The target was a RING-type domain-containing protein from rosids, possibly just one domain of it: MESKAMHLIRQKEEDLAQAAKKTMELEASLRKAEMESHSWQNLAKAKEAMIMDLNNTLEQARESLVCVSDAPEDAESLFRDQQEGEMKKKSNNNNKMACKHCNARSSCVVFLPCRHLCSCKSCETFLEACPVCNSIKEASIKVFWV

The starting design was a 71-residue, three-helix minibinder: SNVEKKIMRILMLLKNAIKAALNGKADSSLRYLLEVQEILEELEGEPVDEDMKRLIEYAIDIAIILVQRQQ

A model of the two together, with the target as the first chain:
Amino acid sequence: MESKAMHLIRQKEEDLAQAAKKTMELEASLRKAEMESHSWQNLAKAKEAMIMDLNNTLEQARESLVCVSDAPEDAESLFRDQQEGEMKKKSNNNNKMACKHCNARSSCVVFLPCRHLCSCKSCETFLEACPVCNSIKEASIKVFWV
Amino acid sequence: SNVEKKIMRILMLLKNAIKAALNGKADSSLRYLLEVQEILEELEGEPVDEDMKRLIEYAIDIAIILVQRQQ
Repeated sequence: MESKAMHLIRQKEEDLAQAAKKTMELEASLRKAEMESHSWQNLAKAKEAMIMDLNNTLEQARESLVCVSDAPEDAESLFRDQQEGEMKKKSNNNNKMACKHCNARSSCVVFLPCRHLCSCKSCETFLEACPVCNSIKEASIKVFWV
Repeated sequence: SNVEKKIMRILMLLKNAIKAALNGKADSSLRYLLEVQEILEELEGEPVDEDMKRLIEYAIDIAIILVQRQQ
């Protein structure tokens, strides 16, 4: 005993239930997106705080390198070049920071266990011992951005 | 993201490396720099903000200068 009016009412009730289901699904997706957005905001704030901490520490390092103690001239040239936006100025102090094997490129490799900053990347690939102390290289620290 | 967490770890390690070097602890500073190297190798090819790259490179240079001062 199902009239056309009853059939139409059932169809509208099904449409409402389907719309309510979609609304609930969209609300759940929105809450998830909001939680992820809040998480990203907190991460960004933490990163900004870490940048500030590093900059403060770099300022302490700059002060240490220019105080009345034995601050190297290379450090002062580095700071001046950085502030002016020029390339780092390499002076005769380049010999102290130059690769001890080739003397043509800057040292950027620390040999272990001796801890000498003594080699460029190129020379490190074939050196088996520190060119400063002749200790056997067991490992190296190569710090550069790719 | 995973890249952002790695960058934040690099920033913390660089702060610690510079502080260790300022306190005359070259061995500790070099160990921090080794950890930085490992993370930088993991980030190879990942997009990273250019200002962030400059900051990281500058901090590495300062840490190396401080460690060299103690030799």

The site had two parts: a helical face running from target L43 to V68, and a patch of strands and tail around target L112, R115, I141 and W145. Nothing here was measured; structures and binding effects alike are computational predictions. Each variant was made from the reference, the best design so far, and its swaps were kept only if it ranked higher.

The first variant, M to Q at position 52, R to K at 54, I to M at 60 and R to V at 69, seemed to hurt predicted binding badly. In helix 3, M52 had packed against target I51, and R69 had hydrogen-bonded to target S64. No reliable pose emerged, so the cause stayed unclear.

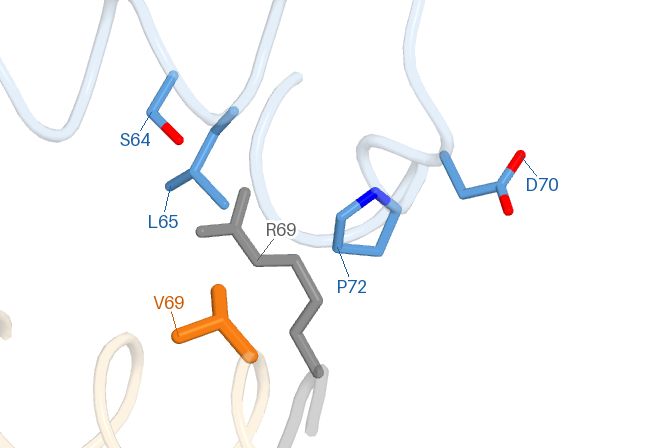
R to V at 69, overlaid on the earlier pose near target S64 and L65, with the old side chain gray, the new orange and the target blue. In every panel, a dashed line is a polar contact in that particular model; some don't hold up in repeat predictions, and the text doesn't count them.

Next came K to S at 19 with I to L at 62, which tended to leave predicted binding alone. The short serine only grazed target T57, while the leucine kept target L58 and traded F79 for A61 and L65, perhaps an even hydrophobic exchange.

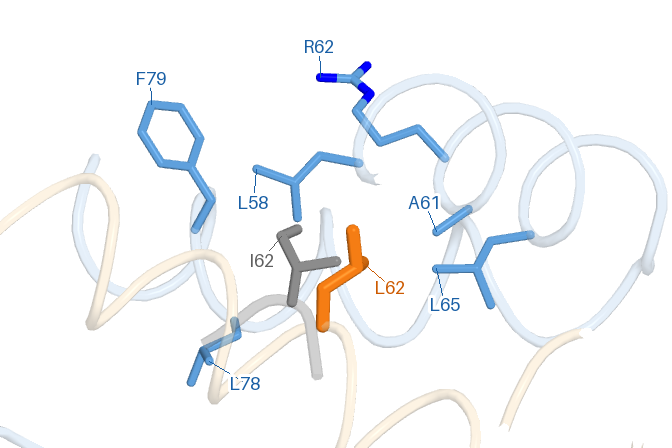
I to L at 62 among target L58, A61, L65 and F79.

In computed binding, L to E at 40 with I to W at 65 was neither gain nor loss. The new residues still met target W145 and L65, respectively. Binder R69 lost a hydrogen bond to target S64 at no evident net cost.

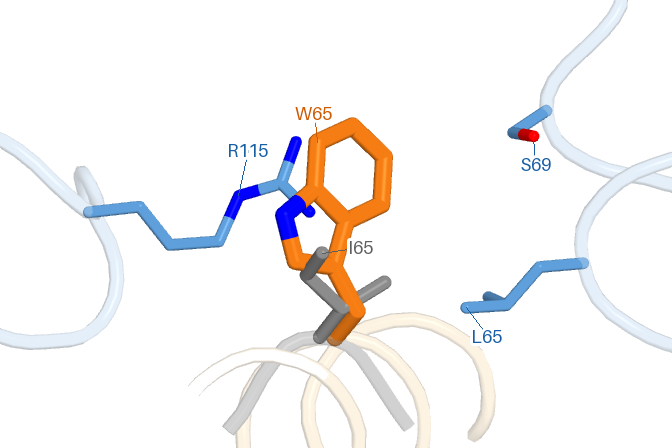
I to W at 65 near target L65, with the old binder overlaid on the new pose.

Swapping K to M at 5, L to M at 22, I to E at 65 and Q to L at 68 made for a better predicted binder, which became the reference. Positions 22 and 65 kept their partners, and M5 brushed target L43. Where Q68 had grazed target L117, leucine packed against it and R115, while binder I64 gained target V143. I suspect helix 3 sat better on the strand patch, though no swap was isolated.

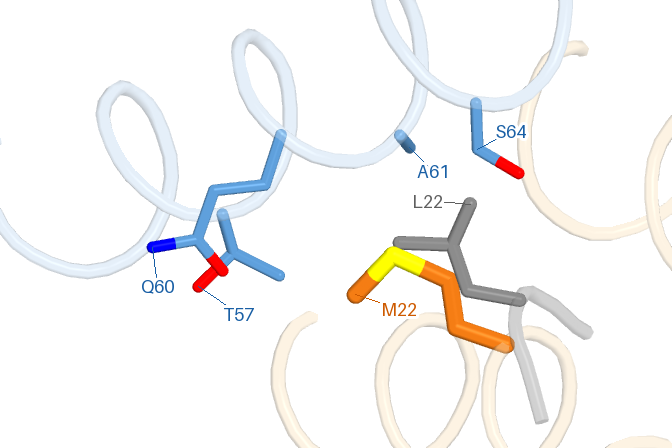
L to M at 22 beside target Q60 and A61.

Changing I to Y at 18, E to D at 57, A to W at 59 and L to M at 66 appeared to damage modelled binding severely. Both aromatics met target L54, the shorter D57 lost target W145, and helix 1 gave up contacts with target T57 and Q60. The added bulk may have crowded the target helix, despite a new hydrogen bond from W59 to target N55.

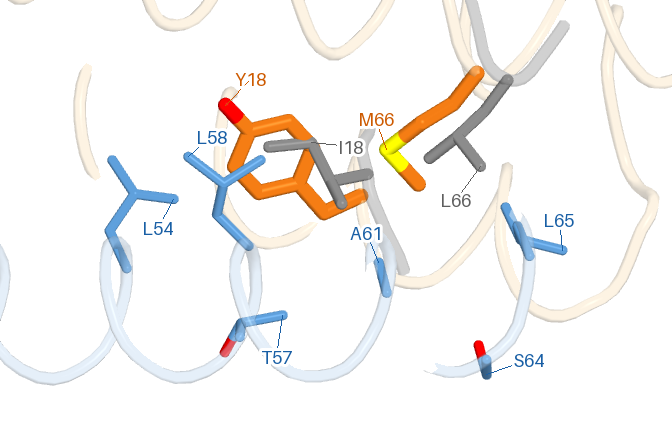
I to Y at 18 and L to M at 66 along target L54, T57, L58, A61 and L65.

Then came K to P at 15, D to E at 27, L to F at 33 and Q to N at 71, which tended to worsen predicted binding. The salt bridges from K15 to target D53 and from D27 to target R115 disappeared, and position 33 lost target I141. Proline, lacking a backbone NH, may also have disturbed helix 1.

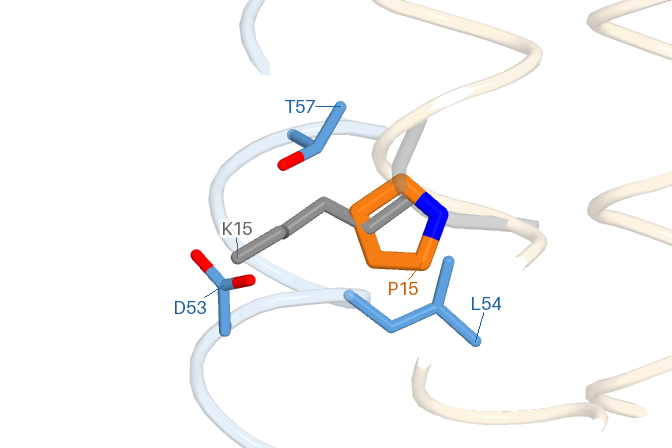
K to P at 15 facing target D53, L54 and T57.

For expected binding, K to Y at 15 with Y to M at 58 was a draw. Y15 gave up the salt bridge but added packing on target L54, possibly offsetting the loss of the hydrogen bond from Y58 to target R62 as well.

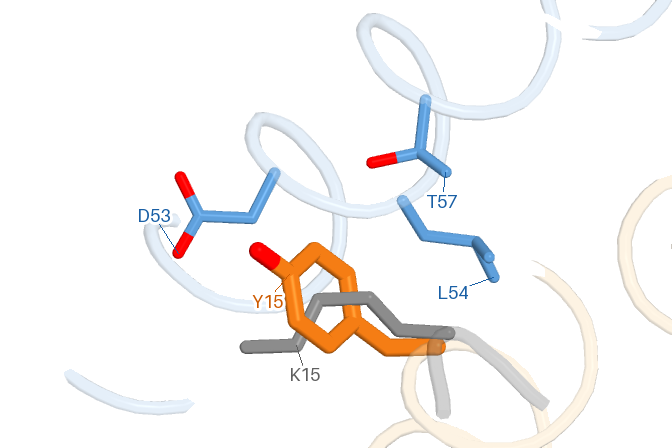
K to Y at 15 facing target D53, L54 and T57.

Together, L to I at 40, E to Q at 57, I to A at 64 and R to K at 69 gave a worse predicted binder. Alanine no longer reached target V110 and V143, Q57 lost the hydrogen bond to the target's W145 backbone, and K69 lost target V68. Helix 3 probably loosened on both parts of the site.

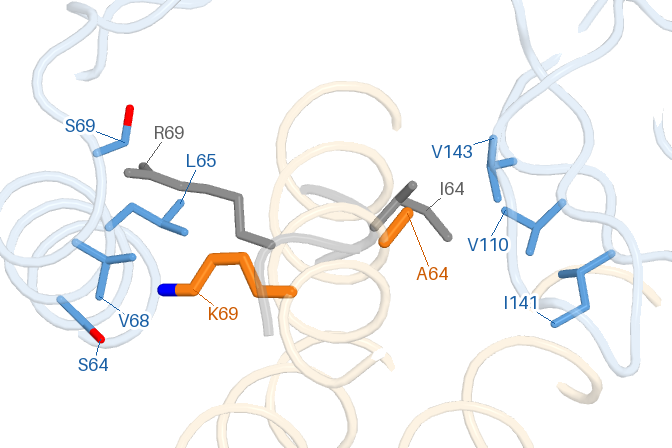
R to K at 69 and I to A at 64 near target L65, V68, V110 and V143.

The M to Y swap at 12 with L to Q at 66 seemed to do nothing to predicted binding. Position 12 still only skimmed target M50. Q66 kept target L65 and hydrogen-bonded to the A61 backbone, perhaps balancing contacts lost elsewhere with target L54 and R62.

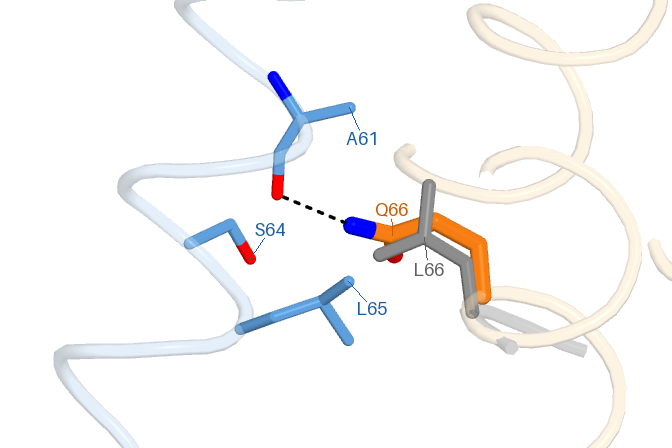
L to Q at 66 beside target A61, S64 and L65.

Consider L to F at 30 with Q to E at 37, which weakened computed binding. In helix 2, F30 kept target L112, R115 and I141, so its contacts explained little. Q37 had hydrogen-bonded to the target backbone at S140 and K142, and glutamate kept only the latter bond, plausibly because a carboxylate lacks the amide's donor.

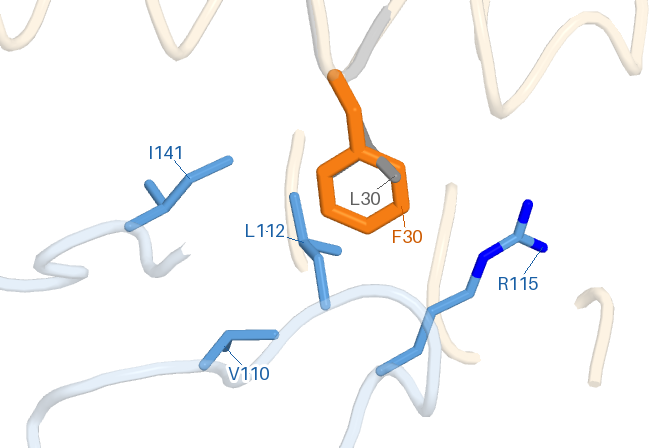
L to F at 30 among target V110, L112, R115 and I141.

In predicted binding, E to K at 4, L to M at 34, I to R at 56 and E to S at 65 were a large step backward. E4 had paired with target K47, L34 had covered target L112 and I141, and I56 had rested on target W145. Charge at 56 may have suited that surface poorly, but there was no trustworthy pose to inspect.

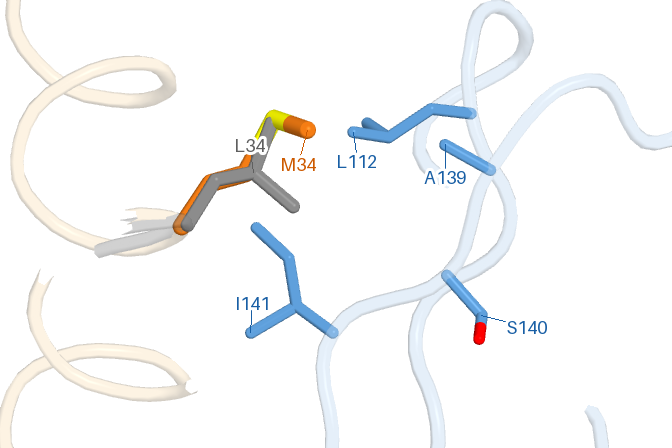
L to M at 34, overlaid on the earlier pose near target L112 and I141.

Swapping K to Q at 19, E to R at 38, I to V at 56 and A to S at 59 produced a better modelled binder and the new reference. V56 kept target W145, S59 kept target L54 but lost L58, Q19 merely brushed target T57, and R38 made no lasting contact. These contacts did not explain the gain.

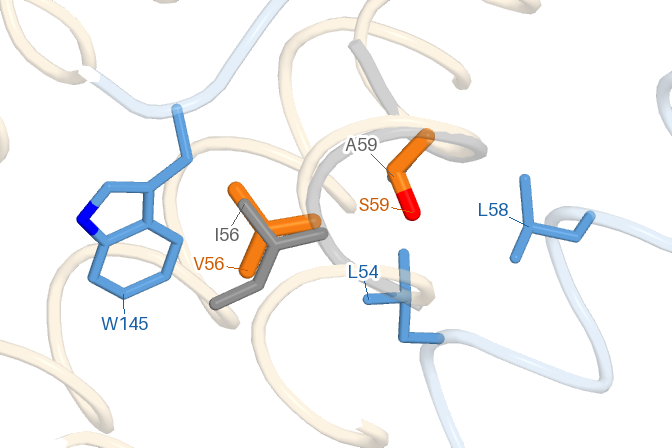
A to S at 59 and I to V at 56 near target L54, L58 and W145.

Changing M to G at 22 and Y to Q at 58 appeared to leave computed binding unchanged. Glycine surrendered packing on target Q60 and A61. Q58 exchanged packing on target L58 for a hydrogen bond to target R62, which may have compensated.

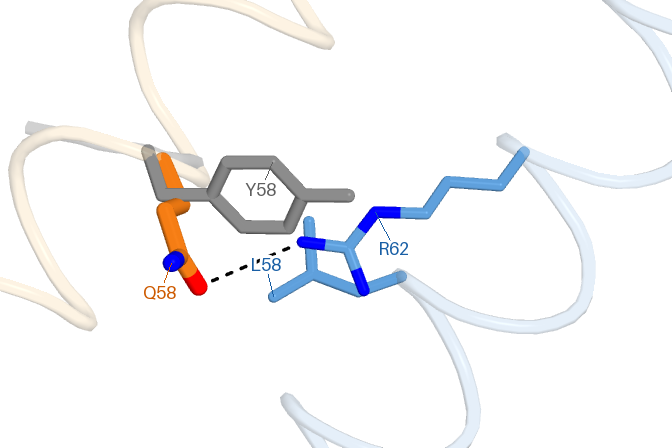
Y to Q at 58 beside target L58 and R62.

Take A to I at 26, L to V at 30, L to M at 33 and L to K at 55, which left predicted binding about level. V30 held only target L112 and binder D27 lost its salt bridge, but I26 now leaned on target R115. K55 still packed against target I51 and L54, presumably through its aliphatic stem, and hydrogen-bonded to target N55.

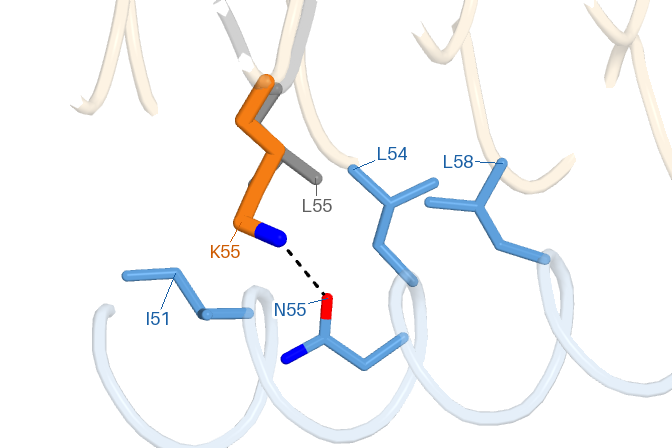
L to K at 55 among target I51, L54, N55 and L58.

For modelled binding, K to I at 53 with Q to N at 71 was an improvement, and this variant became the reference. Both positions lost contact: I53 left target W145, and N71 dropped the hydrogen bond to the target's R115 backbone. However, binder L34, Y58 and I60 gained target A139, V146 and F144, respectively, suggesting a better fit around the target's tail.

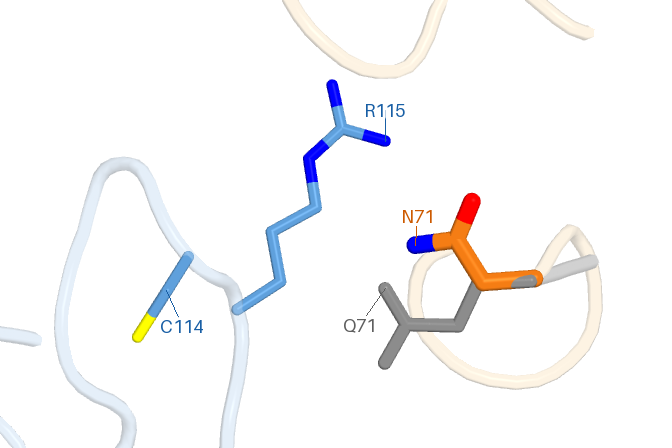
Q to N at 71 near target C114 and R115.

Swapping E to K at 4 and N back to Q at 71 made for an essentially unchanged predicted binder. K4 traded the salt bridge with target K47 for packing on target W40, and Q71 regained its backbone hydrogen bond. That hinted that position 53 drove the preceding gain, though the swap at 4 clouded the comparison.

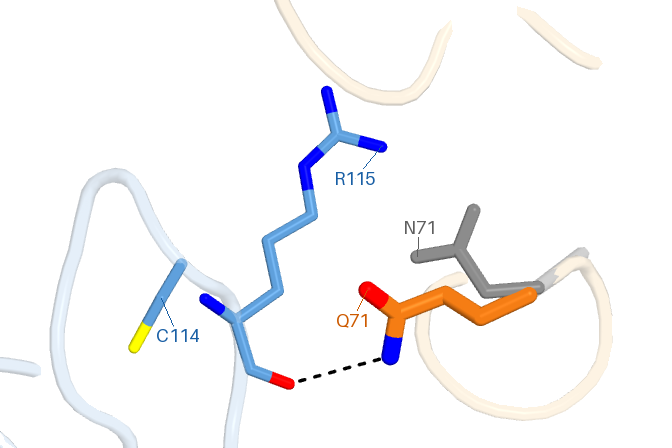
N to Q at 71 near target C114 and R115.

The combination of K to R at 15, L to R at 30, I to V at 64 and R to K at 69 seemed to hurt predicted binding greatly. The pose shifted: R15 formed no salt bridge with target D53, R30 and V64 left the strand patch, and K69 lost target S64 and V68. Arginine at 30 was probably unwelcome beside target L112 and the positively charged R115.

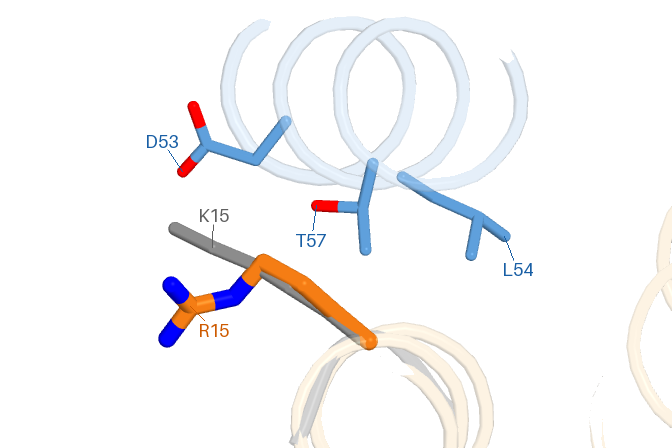
K to R at 15 near target D53, L54 and T57, with the old binder overlaid on the new pose.

The best design carried the swaps of the fourth, twelfth and fifteenth variants, and ranked far above the start with a confidently predicted interface: SNVEMKIMRILMLLKNAIQAAMNGKADSSLRYLLEVQRILEELEGEPVDEDMIRLVEYSIDIAIELVLRQN

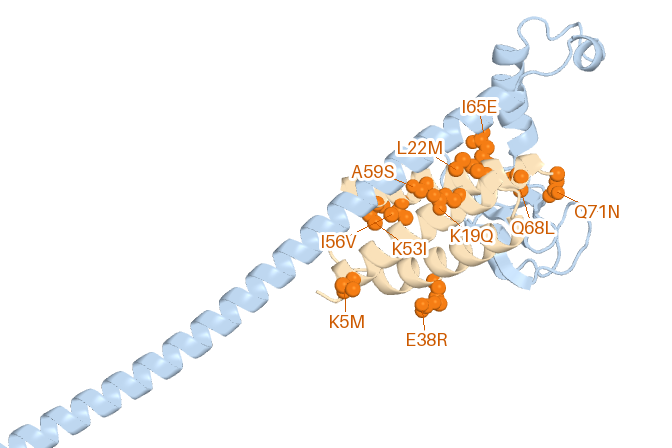
The final complex, with the target pale blue, the binder pale orange and side chains changed from the start as orange spheres.

The predictions favored a binder that held both parts of the site. Against the target helix, that meant hydrophobic binder residues at 8, 11, 14, 18, 52 and 62, a small residue at 59 and arginine at 69. Against the strands and tail, it meant aliphatic residues at 30, 33, 34, 60 and 68, isoleucine at 64, glutamate at 57, and Q37 and D61 hydrogen-bonding to the target backbone. Binder positions 19, 22, 55, 58, 65 and 71 were more forgiving. Since swaps always came in groups, the cautions are inferences: avoid proline in helix 1, added bulk at 18 and 59 together, arginine at 30 or 56, glutamate at 37, and shortening 64 and 69 together.